The target is aspartate-semialdehyde dehydrogenase from Sphingomonadales.

Target sequence: MTIRAVILLAAALSASACGQGKPGNNDGTSAGSAPAAAATPHGGYTLSGVGIEPGLRFGMALEKARSAADKAFGPSSGQSRNEECGAGPMEFVAYQGLQLAFQDGKFVGWSLGGRTPPLRTAGGLAIGTARDELGDLTIDEESSLGPEFSIGEVGGVLGEDDRVTALWAGLACQFR

Starting binder sequence: MLEAELREKPAENSNFFFILQNANYSPKRRRKLLERFKRKYEEEVKEKGKASPEARQQFYAAAYAFYFGD

Here is the predicted structure of the unmutated complex.
């Protein structure tokens, strides 16, 4: 048993099988110091009740949040303003199936309605998560958007296939 | 007509509008959403003489998803 493990340790140093893309880092040189590079893929971002980690926290200035989101998700696919939100005027910036909300020049909320960008919470909650993967939690079957739930400060709704079809956190334009 | 009105004056964006446009809803669910928010809108008009901006925006968002959704 031990002999095989010992021998393979050296082979793992070869770049090819453990290689780049999915096989490891390009060459081992910068791999050890690949500081933020490990968080570069879109799958390196995590939805939470306080923002999108790393780098997109509720309360941060709009310009800084836009810059961070552009780096994380690419150029925005749209923006708009709504003067008549119940919580007061808000601005929205979309990144395909993700929308960021801003109020008074600050990042205050996000909504996810699609698989692109492919985001999930730390607990694995994502668009397409099956109802039975949500564990034992209370689901409001009579909510206007469909069966609705909360996990911490993250809200969500199930589609007709009993899979998560939308997620959100933070301040909403329409209260309730 | 409501559909023609929405074609000329798009529904206002919001978290609610975004969810309705992007979430995978059947036409049957979109119709039920529209009926629910239309009723809420009409009740506010009846009771108060006009609907709140929130009720109006939710009604128009549900209608847009129904008429122009996938």

All structures and binding effects here are computed, with a model scoring each interface, and none is measured.

## Round 1: N15M

N15M, in the binder's second helix, ranks lower than the starting design. The asparagine hydrogen-bonds to the target's S111 and the backbone of C173. Methionine keeps a backbone link to C173 and packs against the target's S111, W168, A172 and Q174, but its side chain loses the polar bond to S111. The extra packing apparently does not compensate.

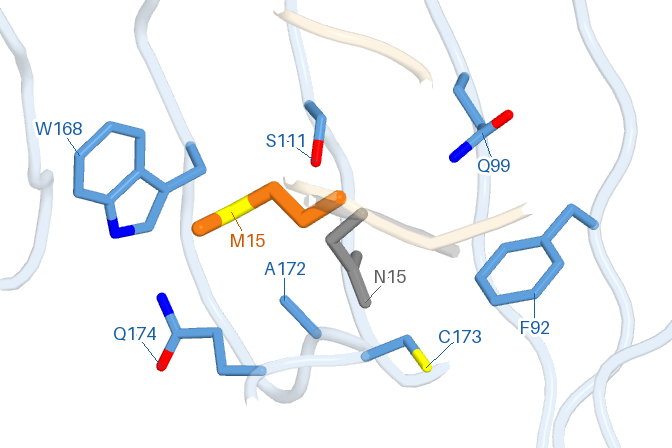
N15M near the target's S111, W168 and C173, with the old side chain gray, the new one orange and target residues blue. Here and below, any dashes link polar atoms that lie close in one sampled model; a bond that most other predictions lack is treated as absent in the text.

## Round 2: F18I, P53Q, E54G

With F18I, P53Q and E54G, predicted affinity falls sharply, and the model cannot place the binder reliably. Binder F18, in helix 2, lies across the target's G97, L98, Q99 and S111, a surface that isoleucine may cover poorly. In helix 4, P53 rests on the target's E84, and E54 bonds to the backbone of its F175. Glycine also tends to weaken helices, so several causes are possible.

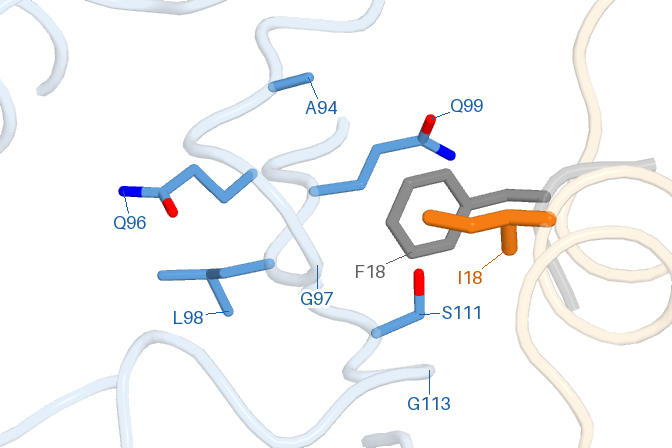
F18I beside the target's G97, L98, Q99 and S111.

## Round 3: Q57R

Q57R alone sends computed binding far down. This helix 4 glutamine hydrogen-bonds to the target's N82 and Q174, linking stretches far apart in sequence. The arginine variant has no dependable pose to inspect, but a longer, charged side chain that only donates hydrogen bonds is probably a poor substitute for the amide.

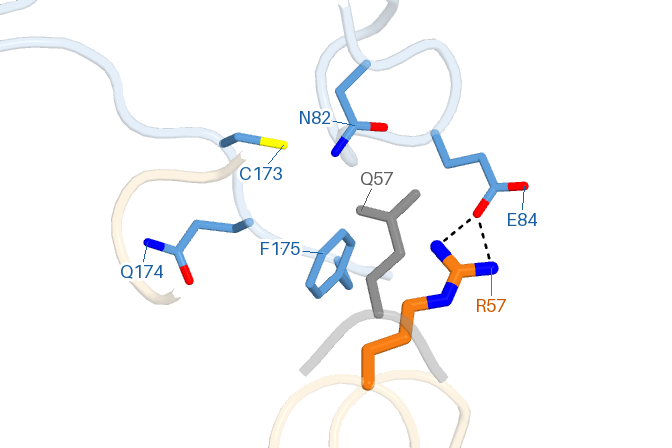
Q57R with the target's N82, E84 and Q174.

## Round 4: E12Q, N13S, Q57N

The combination of E12Q, N13S and Q57N is inferior by the score. In the loop before helix 2, binder Q12 gains a hydrogen bond to the target's E84, while S13 keeps the bonds to its S80 and N82 but loses Q99. Binder N57 leans on the target's F175 and no longer bridges N82 and Q174, perhaps because it is too short. The whole pose shifts, obscuring each mutation's share.

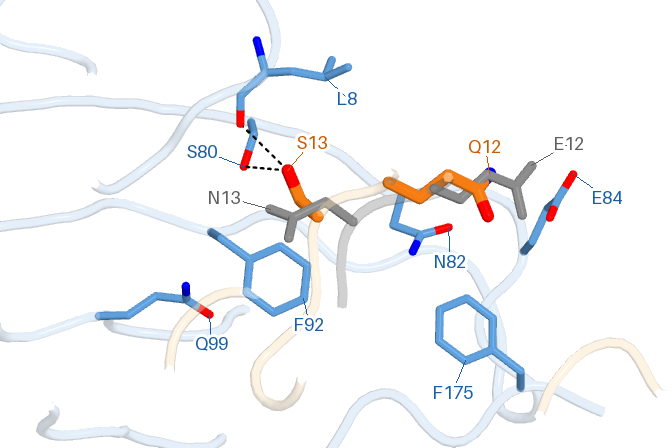
N13S and E12Q near the target's S80, N82, E84 and Q99.

## Round 5: F16Q, N22L, Q57H

F16Q, N22L and Q57H together rank far lower, with no trustworthy complex predicted. In helix 2, the binder gives up the ring that sits on the target's L145 and the asparagine next to its G113. It also replaces Q57 again, which round 3 suggests could be damaging enough by itself.

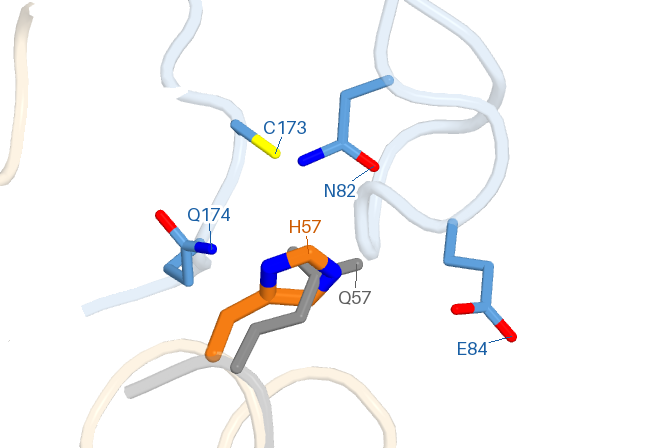
Q57H near the target's N82 and Q174, with the variant laid onto the earlier design's pose.

## Round 6: S14N

Predicted affinity falls with S14N. This loop serine touches the target's C173, hydrogen-bonds to Q174 and bonds through its backbone to Q99. Asparagine still contacts C173 and Q174 but makes neither hydrogen bond. Polarity alone seems insufficient, and the hydroxyl's short reach may be what fits.

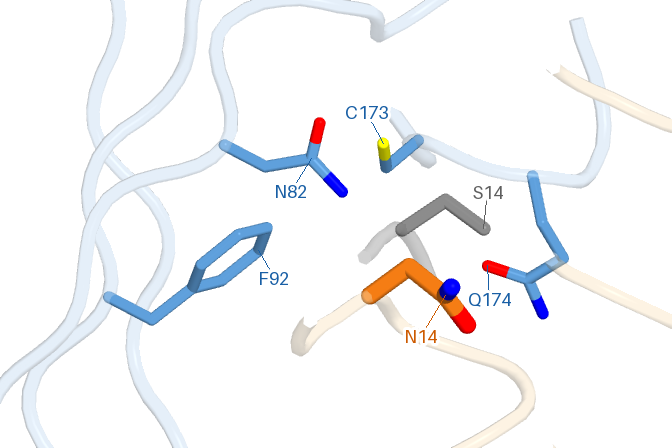
S14N beside the target's C173 and Q174.

## Round 7: Q58T

Q58T, in helix 4, ranks higher and is carried forward as the best design so far. Threonine packs against the target's Q174 just as glutamine does. The gains appear elsewhere: binder F16 now contacts the target's R176, and binder E54 bonds to that residue's backbone. The shorter side chain may let its neighbors settle against the end of the target chain.

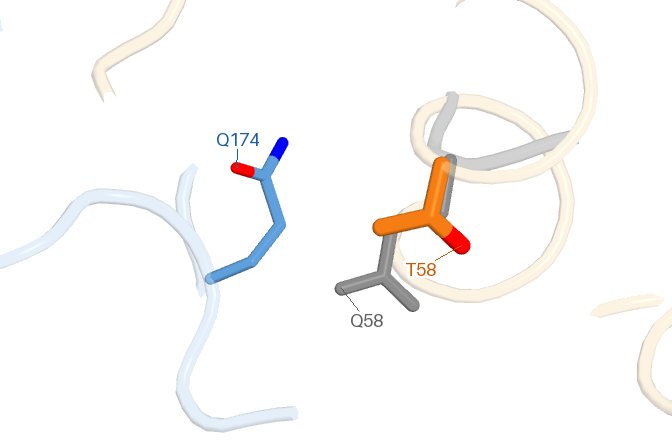
Q58T next to the target's Q174.

## Round 8: N24D, Y25F, E54N

With N24D, Y25F and E54N added, computed binding goes up, and all three are kept in the new best design so far. In the loop after helix 2, binder D24 retains the backbone bond to the target's T165. Binder F25, lacking tyrosine's hydroxyl, trades a bond to the target's L145 backbone for packing on T165. Binder N54 holds the target's Q174 and F175 but lets go of the R176 backbone.

Nearby, binder I19 gains contact with the target's S111, and binder A23 forms a backbone bond with its G113. Closer seating of this segment could explain the gain, though no single mutation can be credited.

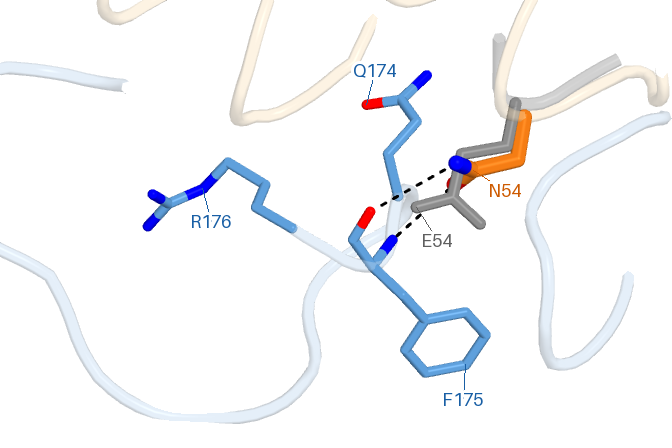
E54N beside the target's Q174, F175 and R176.

## Round 9: E12Q, F16K, F25A

E12Q, F16K and F25A give a design far inferior by the score, whose placement is uncertain. Binder E12 only grazes the target, so the lost rings are likelier causes. F16 lies against the target's L145 and R176, where lysine would bring positive charge near an arginine, and alanine would cover little of the target's T165 in place of F25.

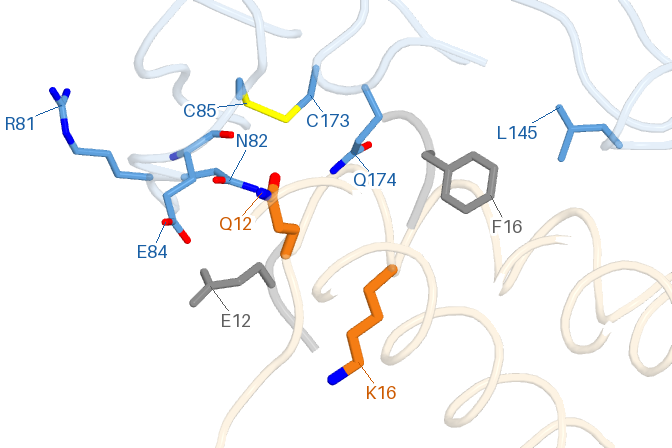
F16K and E12Q near the target's L145, R81 and N82, with the variant laid onto the earlier design's pose.

## Round 10: N13M

N13M leaves predicted affinity about unchanged and is not carried forward. The loop asparagine's hydrogen bonds to the target's S80 and Q99 give way to methionine packing on S80 and F92, while the backbone bond to N82 survives. Nonpolar contact seems a roughly even trade at this position.

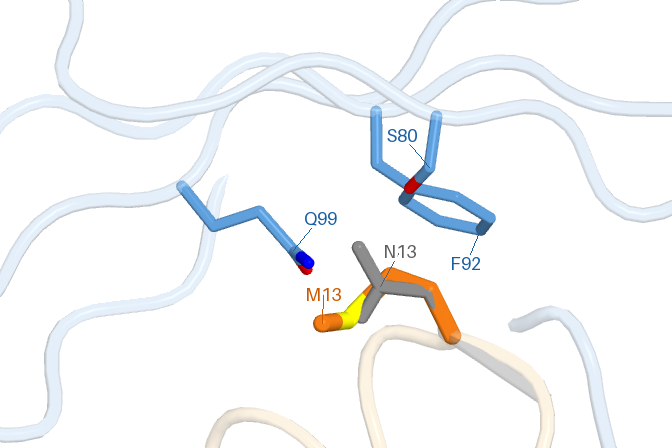
N13M among the target's S80, F92 and Q99.

## Round 11: E8A, S14Y, F68L

Computed binding goes down steeply with E8A, S14Y and F68L. Binder positions 8 and 68, in helices 1 and 4, have no steady target contact before or after. Binder Y14 packs on the target's F92, C173 and F175 but loses the hydrogen bond to Q174, and neighboring N13 and N15 lose bonds to the target's N82 and L171. The bulky ring probably displaces the loop, although the other mutations could affect the fold.

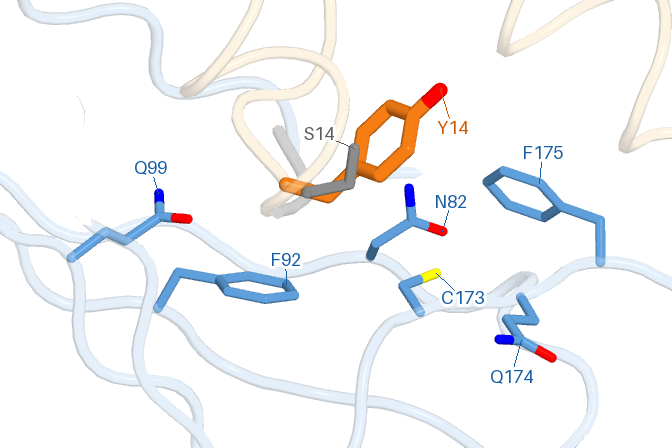
S14Y among the target's F92, C173, Q174 and F175.

## Round 12: L20G, R29Q, R56H

The variant carrying L20G, R29Q and R56H ranks much lower and yields no reliable binding geometry. Binder R29, in helix 3, bonds to the backbone of the target's L145 and L158, and R56, in helix 4, forms a salt bridge with its E84. Binder L20 only brushes the target's L145, but glycine there could destabilize helix 2. This round cannot separate those effects.

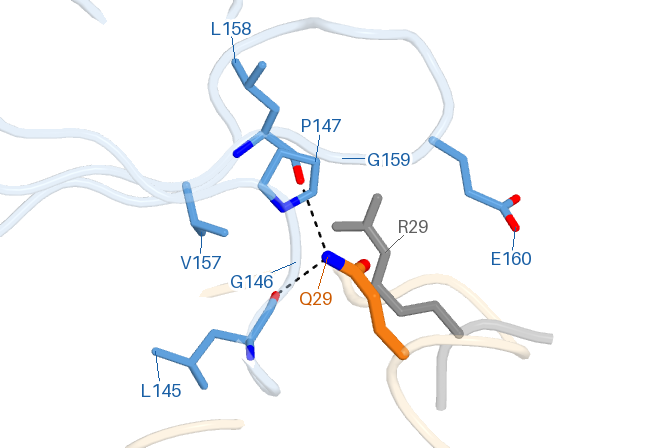
R29Q near the target's L145, L158 and E160.

## Round 13: R29Q, N54D, R56V

R29Q, N54D and R56V rank about level with the best design so far, which stays in place. Binder Q29 bonds to the backbone of the target's L158 and E160, D54 adds a bond to its G86 backbone, and V56 abandons the salt bridge with E84. Neither arginine appears essential, though gains may offset losses. This points tentatively to L20G or R56H as the trouble in round 12.

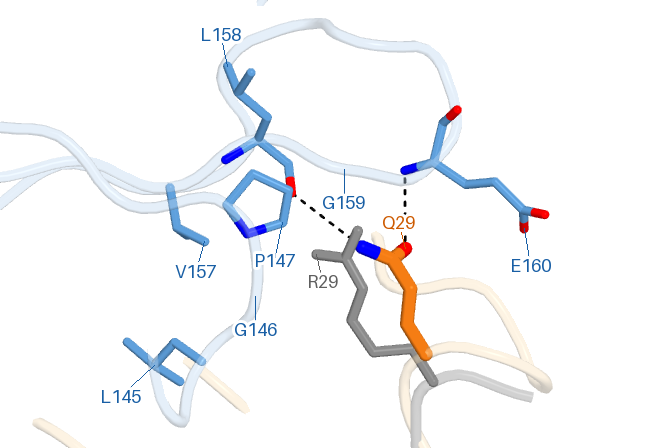
R29Q alongside the target's L158, G159 and E160.

## Round 14: S14L

S14L makes predicted affinity fall a long way. Leucine touches the target's Q174 but cannot hydrogen-bond to it through its side chain, and contact with C173 disappears. Binder N13 also loses its bonds to the target's N82 and Q99, and N15 its bond to L171. As with asparagine and tyrosine, a larger residue appears to disturb a loop that fits with serine.

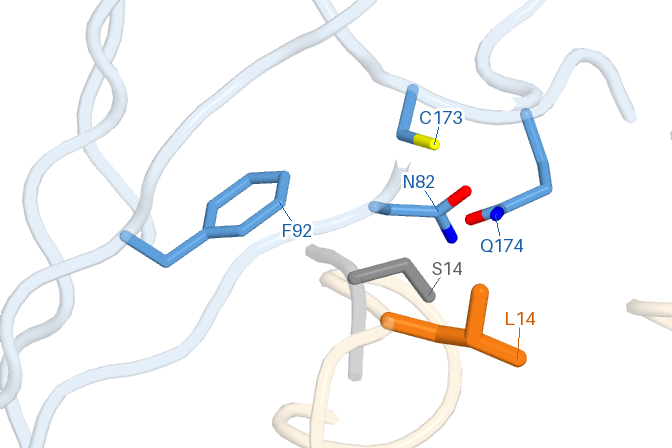
S14L near the target's C173 and Q174.

## Round 15: E12D

E12D is neither superior nor inferior by the score, so the binder keeps E12. The glutamate only skims the target's R81 and N82, while aspartate sits near the like charge of its E84. Any repulsion seems minor, as might be expected for a loop position at the edge of the interface.

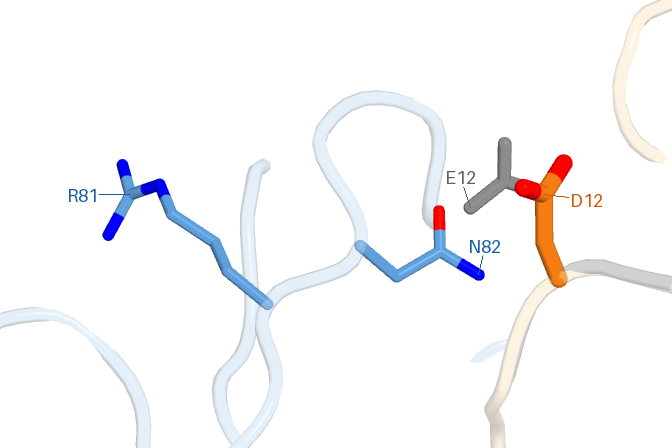
E12D near the target's R81 and N82.

## Round 16: L20F, N54Y, Q57A

For L20F, N54Y and Q57A, computed binding goes down heavily, and the pose is too uncertain to read. Binder A57 cannot make glutamine's side-chain bonds to the target's N82 and Q174, consistent with the earlier losses at this position. The new rings may also crowd the interface, F20 near the target's L145 and Y54 near its Q174 and F175.

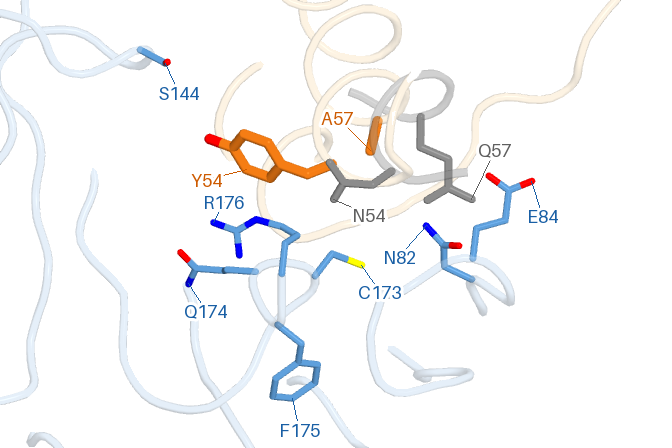
N54Y and Q57A near the target's N82, Q174 and F175.

## Round 17: N13M, A23L, R29D

N13M, A23L and R29D together are markedly inferior by the score. Binder M13 behaves as in round 10, which casts suspicion on the other mutations. Binder L23 loses alanine's hold on the target's G113 and T165, and neighboring D24 loses its T165 bond too. Binder D29 gives up the bonds to the target's backbone and places negative charge beside its E160, a likely repulsion that glutamine avoids.

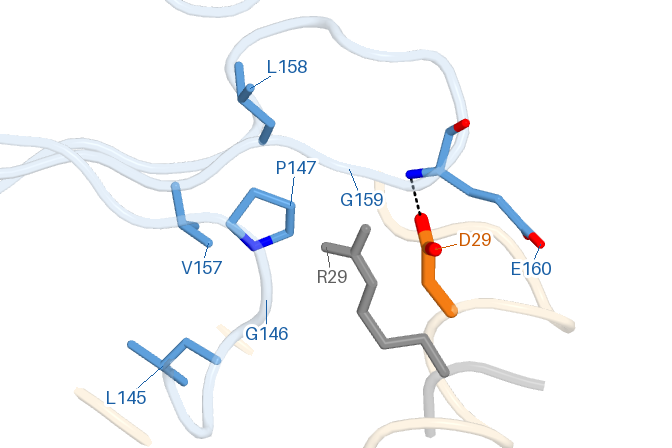
R29D beside the target's L158, G159 and E160.

## Round 18: N13K, S14Y, N54E

With N13K, S14Y and N54E, the design ranks far lower. Binder K13 and Y14 make no lasting target contact, and N15 loses its bonds to the backbone of the target's L171 and C173. Binder E54 now lies against the target's C85, G86 and F175. Earlier designs accommodate glutamate at 54, so release of the loop is the more plausible cause.

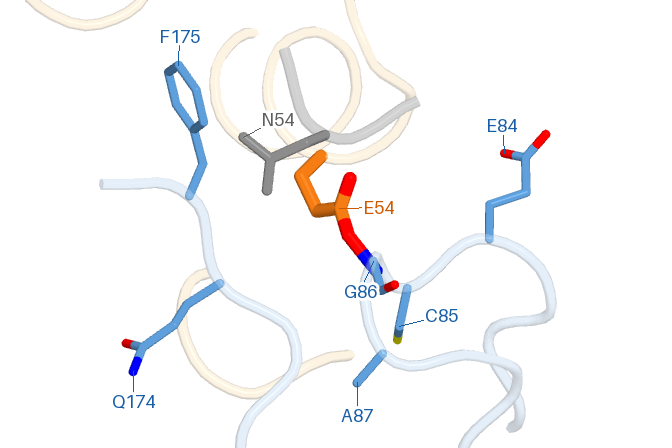
N54E near the target's C85, G86 and F175.

## The resulting design

The best design overall comes from round 8 and carries N24D, Y25F, E54N and Q58T. It ranks higher than the start, and its interface is predicted with confidence.

Final binder sequence: MLEAELREKPAENSNFFFILQNADFSPKRRRKLLERFKRKYEEEVKEKGKASPNARQTFYAAAYAFYFGD

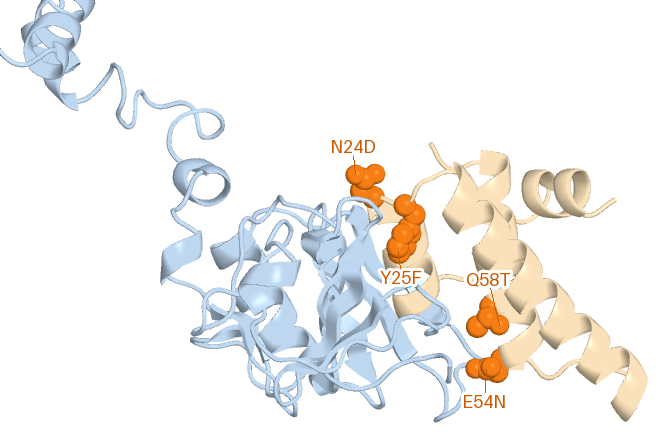
The whole final complex, with the target pale blue, the binder pale orange and side chains that differ from the start as orange spheres.

## What this target wants

The predictions favor a precise polar fit around the target's C173 and Q174. On the binder, that means a small serine at 14, asparagine at 15 bonding to the target backbone, and glutamine at 57 bridging the target's N82 and Q174. Every design that alters one of these ranks lower, including single mutants at each. Threonine is favored over glutamine at binder position 58.

Along helix 2 and the following loop, the favored design uses nonpolar binder side chains: F16 on the target's L145 and R176, F18 on G97 to Q99, I19 on A166 and W168, and a small A23 and aromatic F25 on T165. The evidence for these is weaker, since I19 is never varied and the rest change only in combinations.

There is more latitude at binder position 12, which takes either acidic residue, and at 13, which takes asparagine or methionine. Position 29 appears to need a hydrogen-bond donor such as arginine or glutamine, 54 accepts asparagine or an acidic residue, and the salt bridge at 56 looks dispensable. The predictions argue against enlarging binder residue 14 or replacing Q57, and more tentatively against bulk at 23, negative charge at 29, glycine in the helices and removal of the interface phenylalanines.